The starting design is a nanobody modelled against a helical face of a bacterial glycosyl hydrolase of family 88. Every structure and outcome here comes from prediction, and none from experiment.

Target sequence: MIGALQMQAYRATGDEIYLTRAARTAAAYIERLQQPNGLFHHGPDAPFYWGRGNGWVAAGLAEIIDGLPEDNEYYDEVVRGYQRMMQALLEYQAEDGMWRQLIDYPDAWKETSGTAMFGYAMAAGINNGLLDEHLYGPAVEKAWTALQGYIEEDGRLSAVCVGTGQSLDENYYLERPTVTGDLHGQAPLLWFASELLSAD

Starting nanobody: QVQLAETGGGLVQPGGARTLSCAASESIFSSYFVGWYRQAPGKPRELVAEISSGGVLFYGDSLKGRFTISRDNAANTVNLQMNNLAPEDTALYYCNAWRDSGARLRDYWGQGTQVTVSS

Backbone model:
């Protein structure tokens, strides 16, 4: 999750340097990696819209915006980048409510950690008044419903991509193994559930 | 541990120019934000310029155009070109490198170099 350590330091200390550093991290991601379609390359040398990589950005942007004052010098850039990303995620959501390992590849397998983070980020934007509930609410509901089918009886989430580096080869991403109960999926599933429960 | 060493400070005439250099003890450009802060007596420390690991530039208010940050990957240095210096630019200038990645916060500061613009 982009900016996570800086935001944690800000909450622990009240020192605004950490809040500003989180905002500059978000701005740097938007300026360097956000593409015309609103999605993020995994890196400058990895021109793929990896599901969990974009999930880190989506969740991080939602977290940063929640703590960022509207008069902050980065606020408009960060909110606009976030809203562009959420609009792109609407376009690429599968009919069953999931997102794919490579978001723009219709035949790519459906990956749960990215889906949970996208659902969390959309739900947070609705709750903060940054996204239209009539437009995004159905997408959030579909994502939550779809994820229930990936939760095993013991509460572990299946179809989570393993730890992933950067590559120029799309098959590197498409052929990544999955893990059940990986913290990369378990944590965002809880974030998503918690955000849904806090809706007014 | 990253160690940062600043050079290039000193006394400058109003309207003058100066280049500050920061040498890092390790390669810092692949994962660090690197830049310059300054602190005048009795004032809070403020951003002068910063370059992200991905090459995105940030400048303090009203400094863009007079001040230019650049990096040299081969020399492992970050430079601050300061033009049209005025007495209000008198401060202790600090090199800083930080990143928001991995399991811990990493934040390194140099000892600072004094720039004094005499009237």
């Amino acid at each position: 999750m982009i900016g996570a350590l800086q935001m944690q330091a800000y909450r622990a200390t009240g020192d605004e340097i950490y809040l500003t550093r989180a905002a500059r991290t978000a701005a740097a991601y938007i300026e360097r990696l956000q593409q015309p379609n609103g999605l993020f390359h995994h890196g400058p040398d990895a021109p793929f819209y990896w599901g969990r990589g974009n999930g880190w950005v989506a969740a991080g942007l939602a977290e940063i915006i929640d703590g960022l004052p509207e008069d902050n010098e980065y606020y408009d850039e960060v909110v606009r980048g976030y809203q562009r990303m959420m609009q792109a995620l609407l376009e690429y959501q599968a009919e069953d409510g999931m997102w794919r390992q490579l978001i723009d590849y219709p035949d790519a397998w459906k990956e749960t950690s990215g889906t949970a983070m996208f659902g969390y980020a959309m739900a947070a934007g609705i709750n903060n008044g940054l996204l239209d509930e009539h437009l995004y609410g159905p997408a959030v509901e579909k994502a939550w419903t779809a994820l229930q089918g990936y939760i095993e009886e013991d509460g572990r989430l299946s179809a989570v991509c393993v730890g992933t580096g950067q590559s120029l080869d799309e098959n590197y991403y498409l052929e990544r193994p999955t893990v059940t109960g990986d913290l990369h999926g378990q944590a965002p599933l809880l974030w998503f559930a918690s955000e849904l429960l806090s809706a007014d | 541990q990253v160690q940062l060493a600043e050079t290039g400070g000193g006394l400058v005439q109003p309207g003058g120019a100066r280049t500050l250099s920061c040498a890092a003890s390790e390669s810092i450009f692949s994962s660090y934000f690197v830049g310059w802060y300054r602190q005048a007596p009795g004032k809070p420390r403020e951003l002068v310029a910063e370059i992200s690991s991905g090459g995105v530039l940030f400048y303090g208010d009203s400094l863009k155009g007079r001040f230019t940050i650049s990096r040299d990957n081969a020399a492992n240095t970050v430079n601050l070109q300061m033009n049209n210096l005025a007495p209000e630019d008198t401060a202790l200038y600090y090199c800083n490198a930080w990143r928001d990645s991995g399991a811990r916060l990493r934040d390194y500061w140099g000892q600072g170099t004094q720039v004094t613009v005499s009237s």

Numbering runs sequentially along each chain, not by an antibody scheme. The nanobody's E50 and D107 form salt bridges with target R24 and R21, while its Y37 and N96 hydrogen-bond to those same arginines, respectively. Binder F33, V56 and F58 gather around target A28, and the backbone of binder G54 bonds to target R32. From CDR3, W98, D100 and L105 cover the area around target L5 and Q6. Each variant is built on the best design so far, called the parent, and compared with it.

Binder V56, in CDR2, rests against target A28 and E31. What does V56->I do?

Result: The variant is predicted to bind more weakly, so valine stays. Isoleucine lies against target R32 instead. Binder D107 gains a hydrogen bond to target Y18, but F33 loses its packing and Y37 its bond to target R24. The larger side chain may shift the neighboring residues out of place.

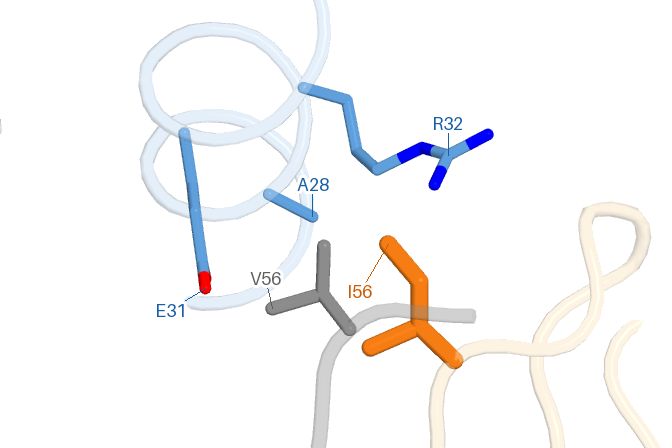
V56->I beside target A28, E31 and R32, with the old side chain gray, the new one orange and target residues blue. These views use one predicted model apiece and draw its polar contacts as dashes; only those that persist from model to model count as bonds in the text.

In CDR3, binder D100 hydrogen-bonds to the backbone of target L5 and leans on target Q6. How does D100->L fare?

Result: Predicted binding is much weaker, with no reliable placement of the nanobody. Leucine is bulkier and offers no side-chain hydrogen bonds, which probably suits this polar spot poorly.

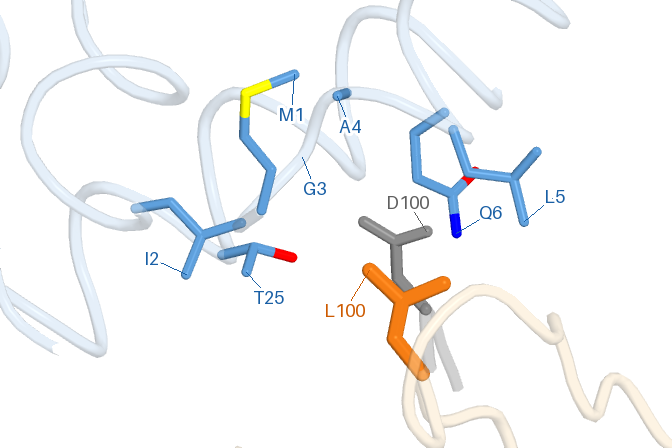
D100->L with target residues M1 through Q6 and T25.

Binder F33, in CDR1, lies against target R24 and A28. What follows from F33->W?

Result: This variant is predicted to bind more tightly and becomes the parent. Tryptophan keeps both partners and adds target T25, although binder W98 loses touch with target Q6. The broader ring likely covers more of the helix surface.

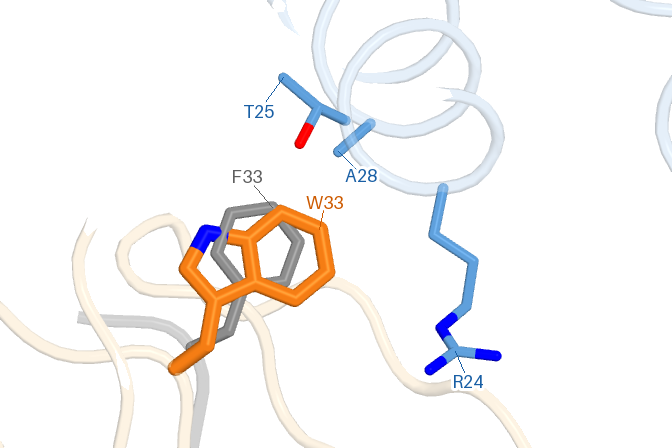
F33->W next to target R24, T25 and A28.

Binder W33 now spans target R24, T25 and A28. What happens with W33->Q?

Result: Much weaker binding is predicted, and the model cannot settle on a complex. A flexible, polar glutamine presumably cannot replace the flat surface that either aromatic ring lays on the helix.

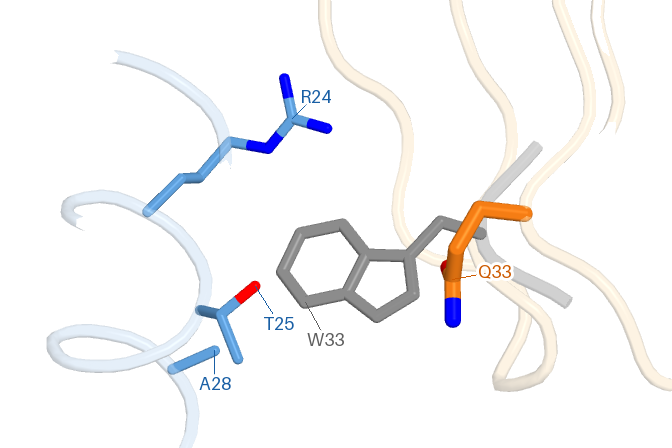
W33->Q shown with target R24, T25 and A28.

In this parent, binder V56 sits against target A28. How does V56->M compare?

Result: The variant is expected to bind more weakly and is set aside. Methionine reaches target E31 as well as A28, but binder F58 comes away from target A27. Both larger replacements disturb a nearby aromatic residue, suggesting that valine already fills the available space.

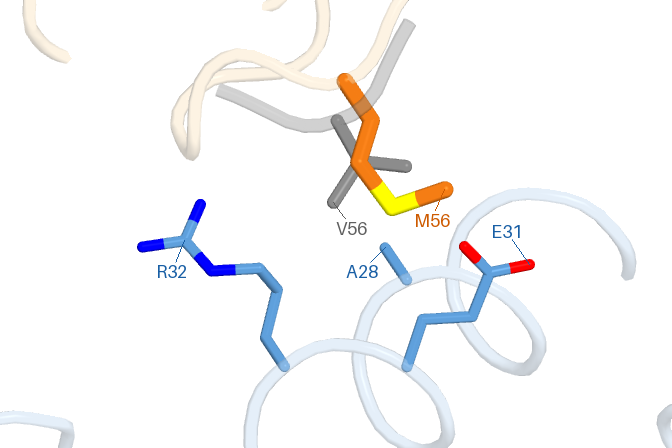
V56->M near target A28, E31 and R32.

Binder E50 and D107 pair with target R24 and R21, and the G54 backbone bonds to target R32. What comes of combining E50->S, G54->F and D107->Q?

Result: The prediction is for far weaker binding, with no dependable pose. Removing the acidic partners of both arginines is a plausible cause, but that cannot be separated from the effect of the added phenylalanine.

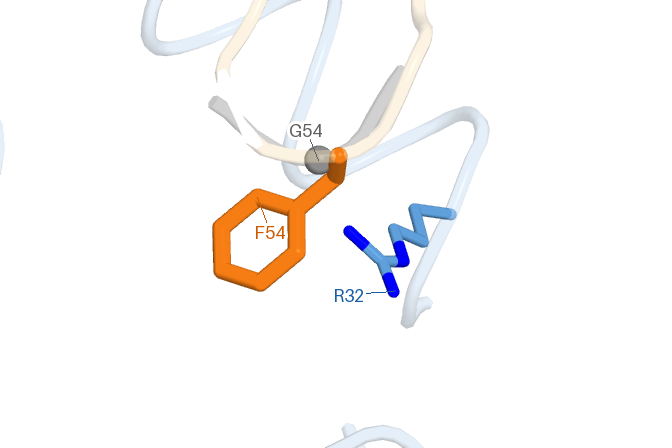
G54->F and target R32, with the variant overlaid on the parent's pose.

Binder S53, in CDR2, has no lasting contact, L105 touches target L5, Q6 and Y18, and D107 pairs with target R21. What do S53->I, L105->G and D107->L do together?

Result: Together they are predicted to bind much more weakly, leaving the pose uncertain. Glycine removes a hydrophobic side chain, and leucine cannot offset the arginine's charge. Either could matter, as could the new isoleucine.

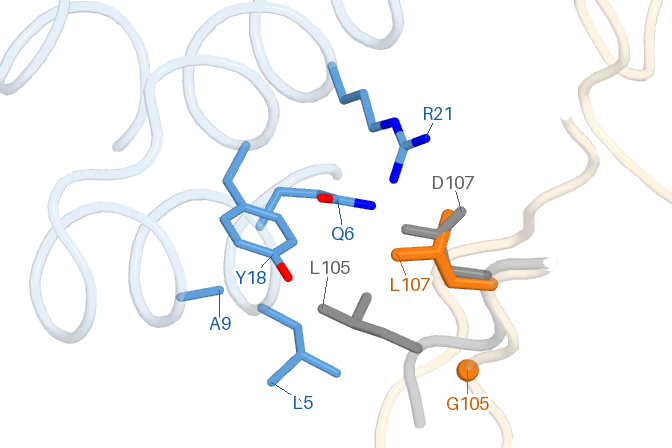
L105->G and D107->L overlaid on the parent's pose, with target L5, Q6, A9, Y18 and R21.

In CDR2, binder S52 grazes target A28 and S53 has no regular partner, while D107 in CDR3 pairs with target R21. How do S52->L, S53->A and D107->S fare as a set?

Result: Predicted binding weakens, and the parent is kept. L52 only brushes target A28 and R32, A53 stays out of contact, and S107 skims target R21. The lost salt bridge is the likeliest explanation, though it is not tested alone.

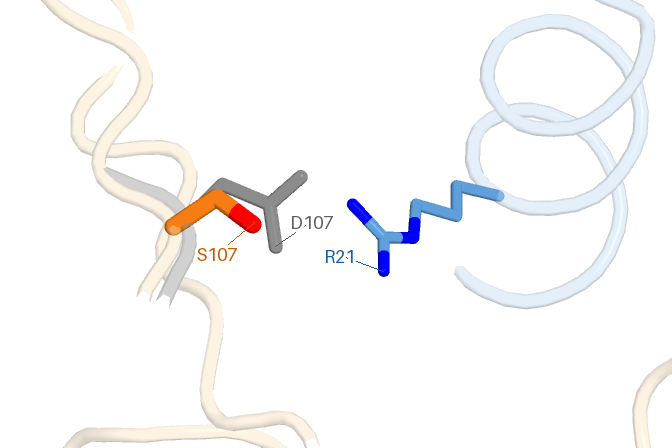
D107->S beside target R21.

Binder G55, in CDR2, makes no consistent contact with the target. What does G55->W bring?

Result: The variant is predicted to bind more weakly and is dropped. The new ring rests on target R32 and P44, binder W33 meets target Y29, and binder W98 regains target Q6. However, W33 leaves target R24 and A28, and binder Y37 loses its bond to R24. Contacts at the edge seem to come at the expense of the central packing.

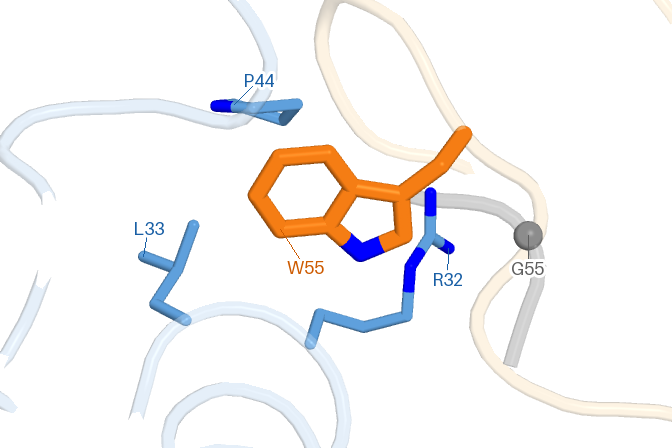
G55->W with target R32, L33 and P44.

Next door, binder G54 hydrogen-bonds to target R32 through its backbone. What is the effect of G54->T?

Result: Tighter binding is predicted, and this variant takes over as parent. Threonine preserves the backbone bond and nestles against target R32 and P44. Its modest size probably lets it add surface without displacing binder W33. The bond from binder Y37 to target R24 disappears, so it appears dispensable.

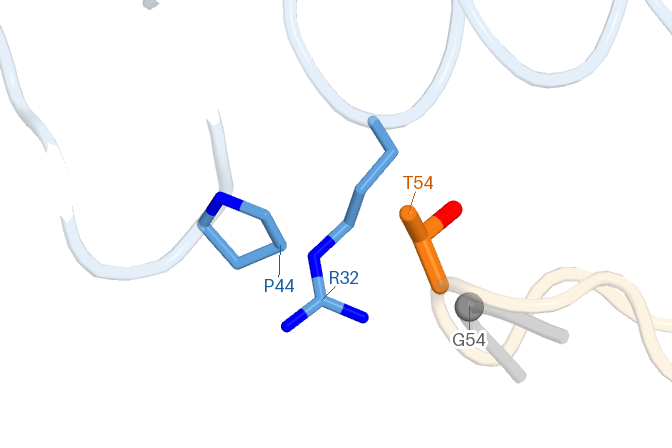
G54->T next to target R32 and P44.

In the current parent, binder D100 leans on target Q6. What happens with D100->S?

Result: This variant is expected to bind more weakly, so aspartate remains. Serine touches target L5 rather than Q6. It may be tolerated better than leucine because it is small and polar, while lacking the reach or charge of aspartate.

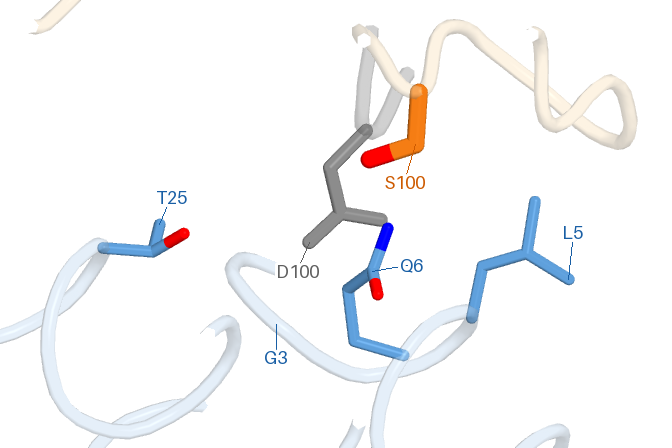
D100->S among target G3, L5, Q6 and T25.

Binder W98, in CDR3, lies against target Q6 and R21. How does W98->Q compare?

Result: Predicted binding falls sharply, and no clear pose emerges. An indole ring can stack against an arginine's long side chain, and glutamine probably offers too little surface to substitute.

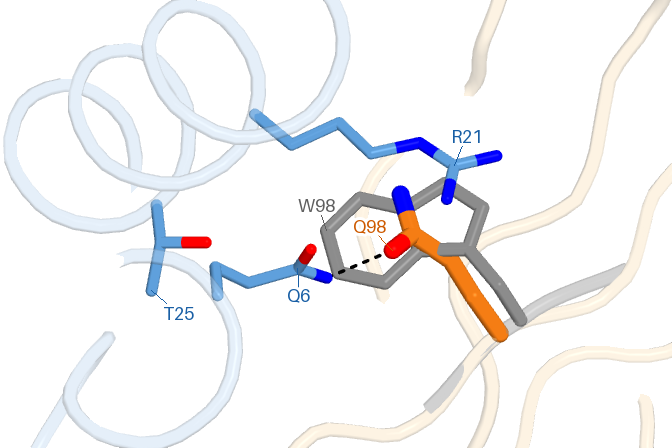
W98->Q with target Q6, R21 and T25.

Binder F58, in CDR2, covers target R24, A27, A28 and Y74, N96 hydrogen-bonds to target R21, and W98 meets target Q6 and R21. What follows from F58->E, N96->W and W98->D?

Result: The combination is predicted to bind far more weakly, without a trustworthy placement. Losing W98 could be enough, given the previous variant, so the other substitutions cannot be judged. Acidic groups near the arginines evidently do not rescue this set.

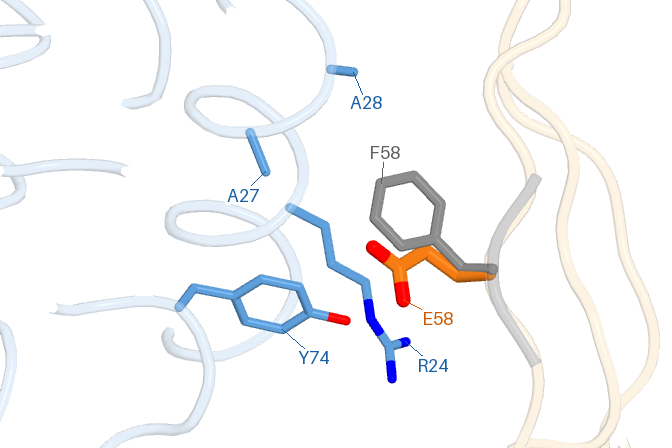
F58->E overlaid on the parent's pose, with target R24, A27, A28 and Y74.

Binder S52 grazes target A28, D100 rests on target Q6, and A103, in CDR3, brushes target L5. What do S52->Y, D100->N and A103->K do together?

Result: Much weaker binding is expected, and the docking is unresolved. Tyrosine may crowd the helix, or the more positive CDR3 may sit badly on this arginine-bearing face. The variant does not distinguish these possibilities.

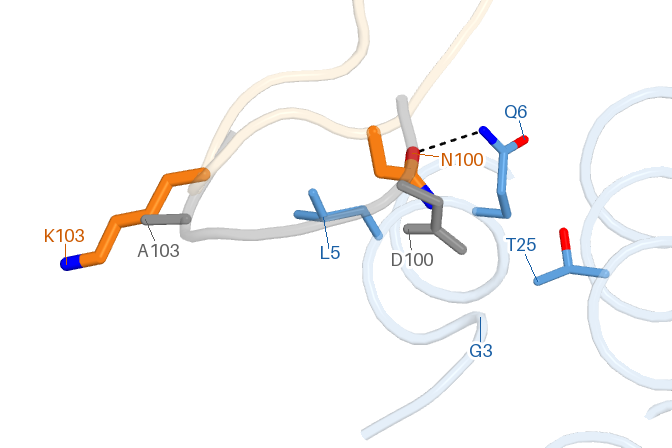
D100->N and A103->K near target G3, L5, Q6 and T25.

Binder S31, in CDR1, has no stable contact with the target. What does S31->D do?

Result: Predicted binding is essentially unchanged, and the parent stays. Aspartate finds no partner either, consistent with a position outside the interface.

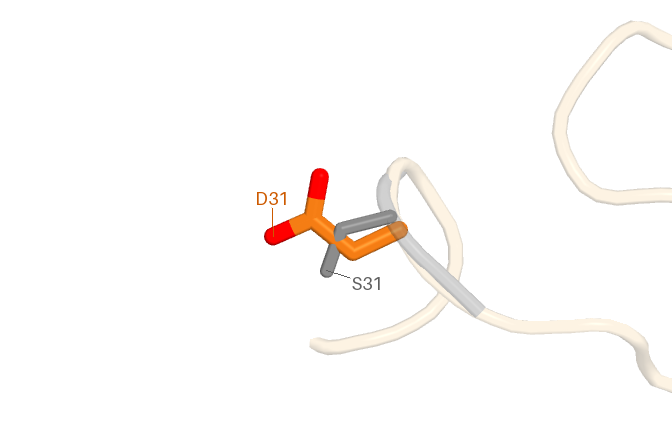
S31->D, with no target residue close enough to be drawn.

Binder S31 and the CDR3 residue R99 lack regular target partners, and A103 brushes target L5. How do S31->D, R99->Y and A103->S fare together?

Result: The variant is predicted to bind more tightly, and all three substitutions pass into the new parent. D31 and Y99 make no lasting contact and S103 still only skims target L5, but binder D100 gains a hydrogen bond to target Q6. Since S31->D alone makes no clear difference, the CDR3 substitutions may help by adjusting the loop, though neither can be credited individually.

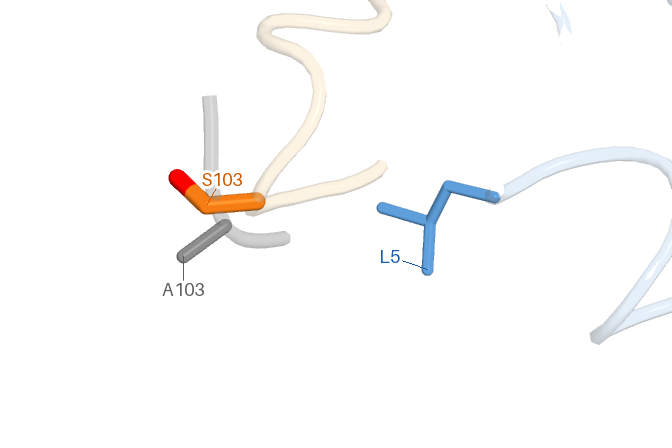
A103->S beside target L5.

Binder R104, in CDR3, touches target L5 only lightly. What comes of R104->E?

Result: The variant is predicted to bind about as tightly as the parent, which is retained. Glutamate makes the same glancing contact, so charge seems to matter little here.

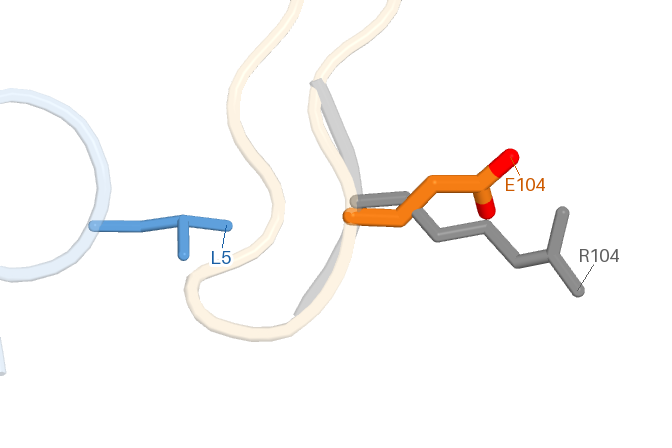
R104->E beside target L5.

The best design overall carries S31->D, F33->W, G54->T, R99->Y and A103->S. It is predicted to bind much more tightly than the starting nanobody, with a confidently modelled interface.

Final nanobody: QVQLAETGGGLVQPGGARTLSCAASESIFSDYWVGWYRQAPGKPRELVAEISSTGVLFYGDSLKGRFTISRDNAANTVNLQMNNLAPEDTALYYCNAWYDSGSRLRDYWGQGTQVTVSS

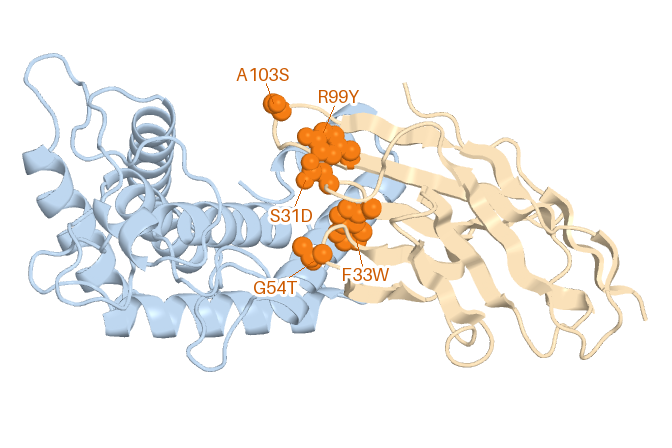
The whole final complex, with the target pale blue, the binder pale orange and the side chains that differ from the start as orange spheres.

The predictions favor a binder that meets target R21 and R24 with both aromatic surface and negative charge. Tryptophan is preferred at binder position 33, over target R24, T25 and A28, and at position 98, against target R21. E50 and D107 supply the salt bridges, N96 adds a hydrogen bond and F58 covers the patch around target A27, although none of these is tested alone. In the final model, binder L47, L105 and W109 also rest on target R24, L5 and I17, respectively.

Around that core, the predictions favor compact side chains: valine at binder position 56 beside target A28, threonine at 54 by target R32 and P44, and aspartate at 100 facing target Q6. Positions 31 and 104 accept an acidic residue with little effect. They disfavor trading either tryptophan for glutamine, adding bulk at 55 or 56, replacing D100 with leucine or serine, and combinations that remove the salt bridges. New peripheral contacts appear worthwhile only when the central aromatic packing stays in place.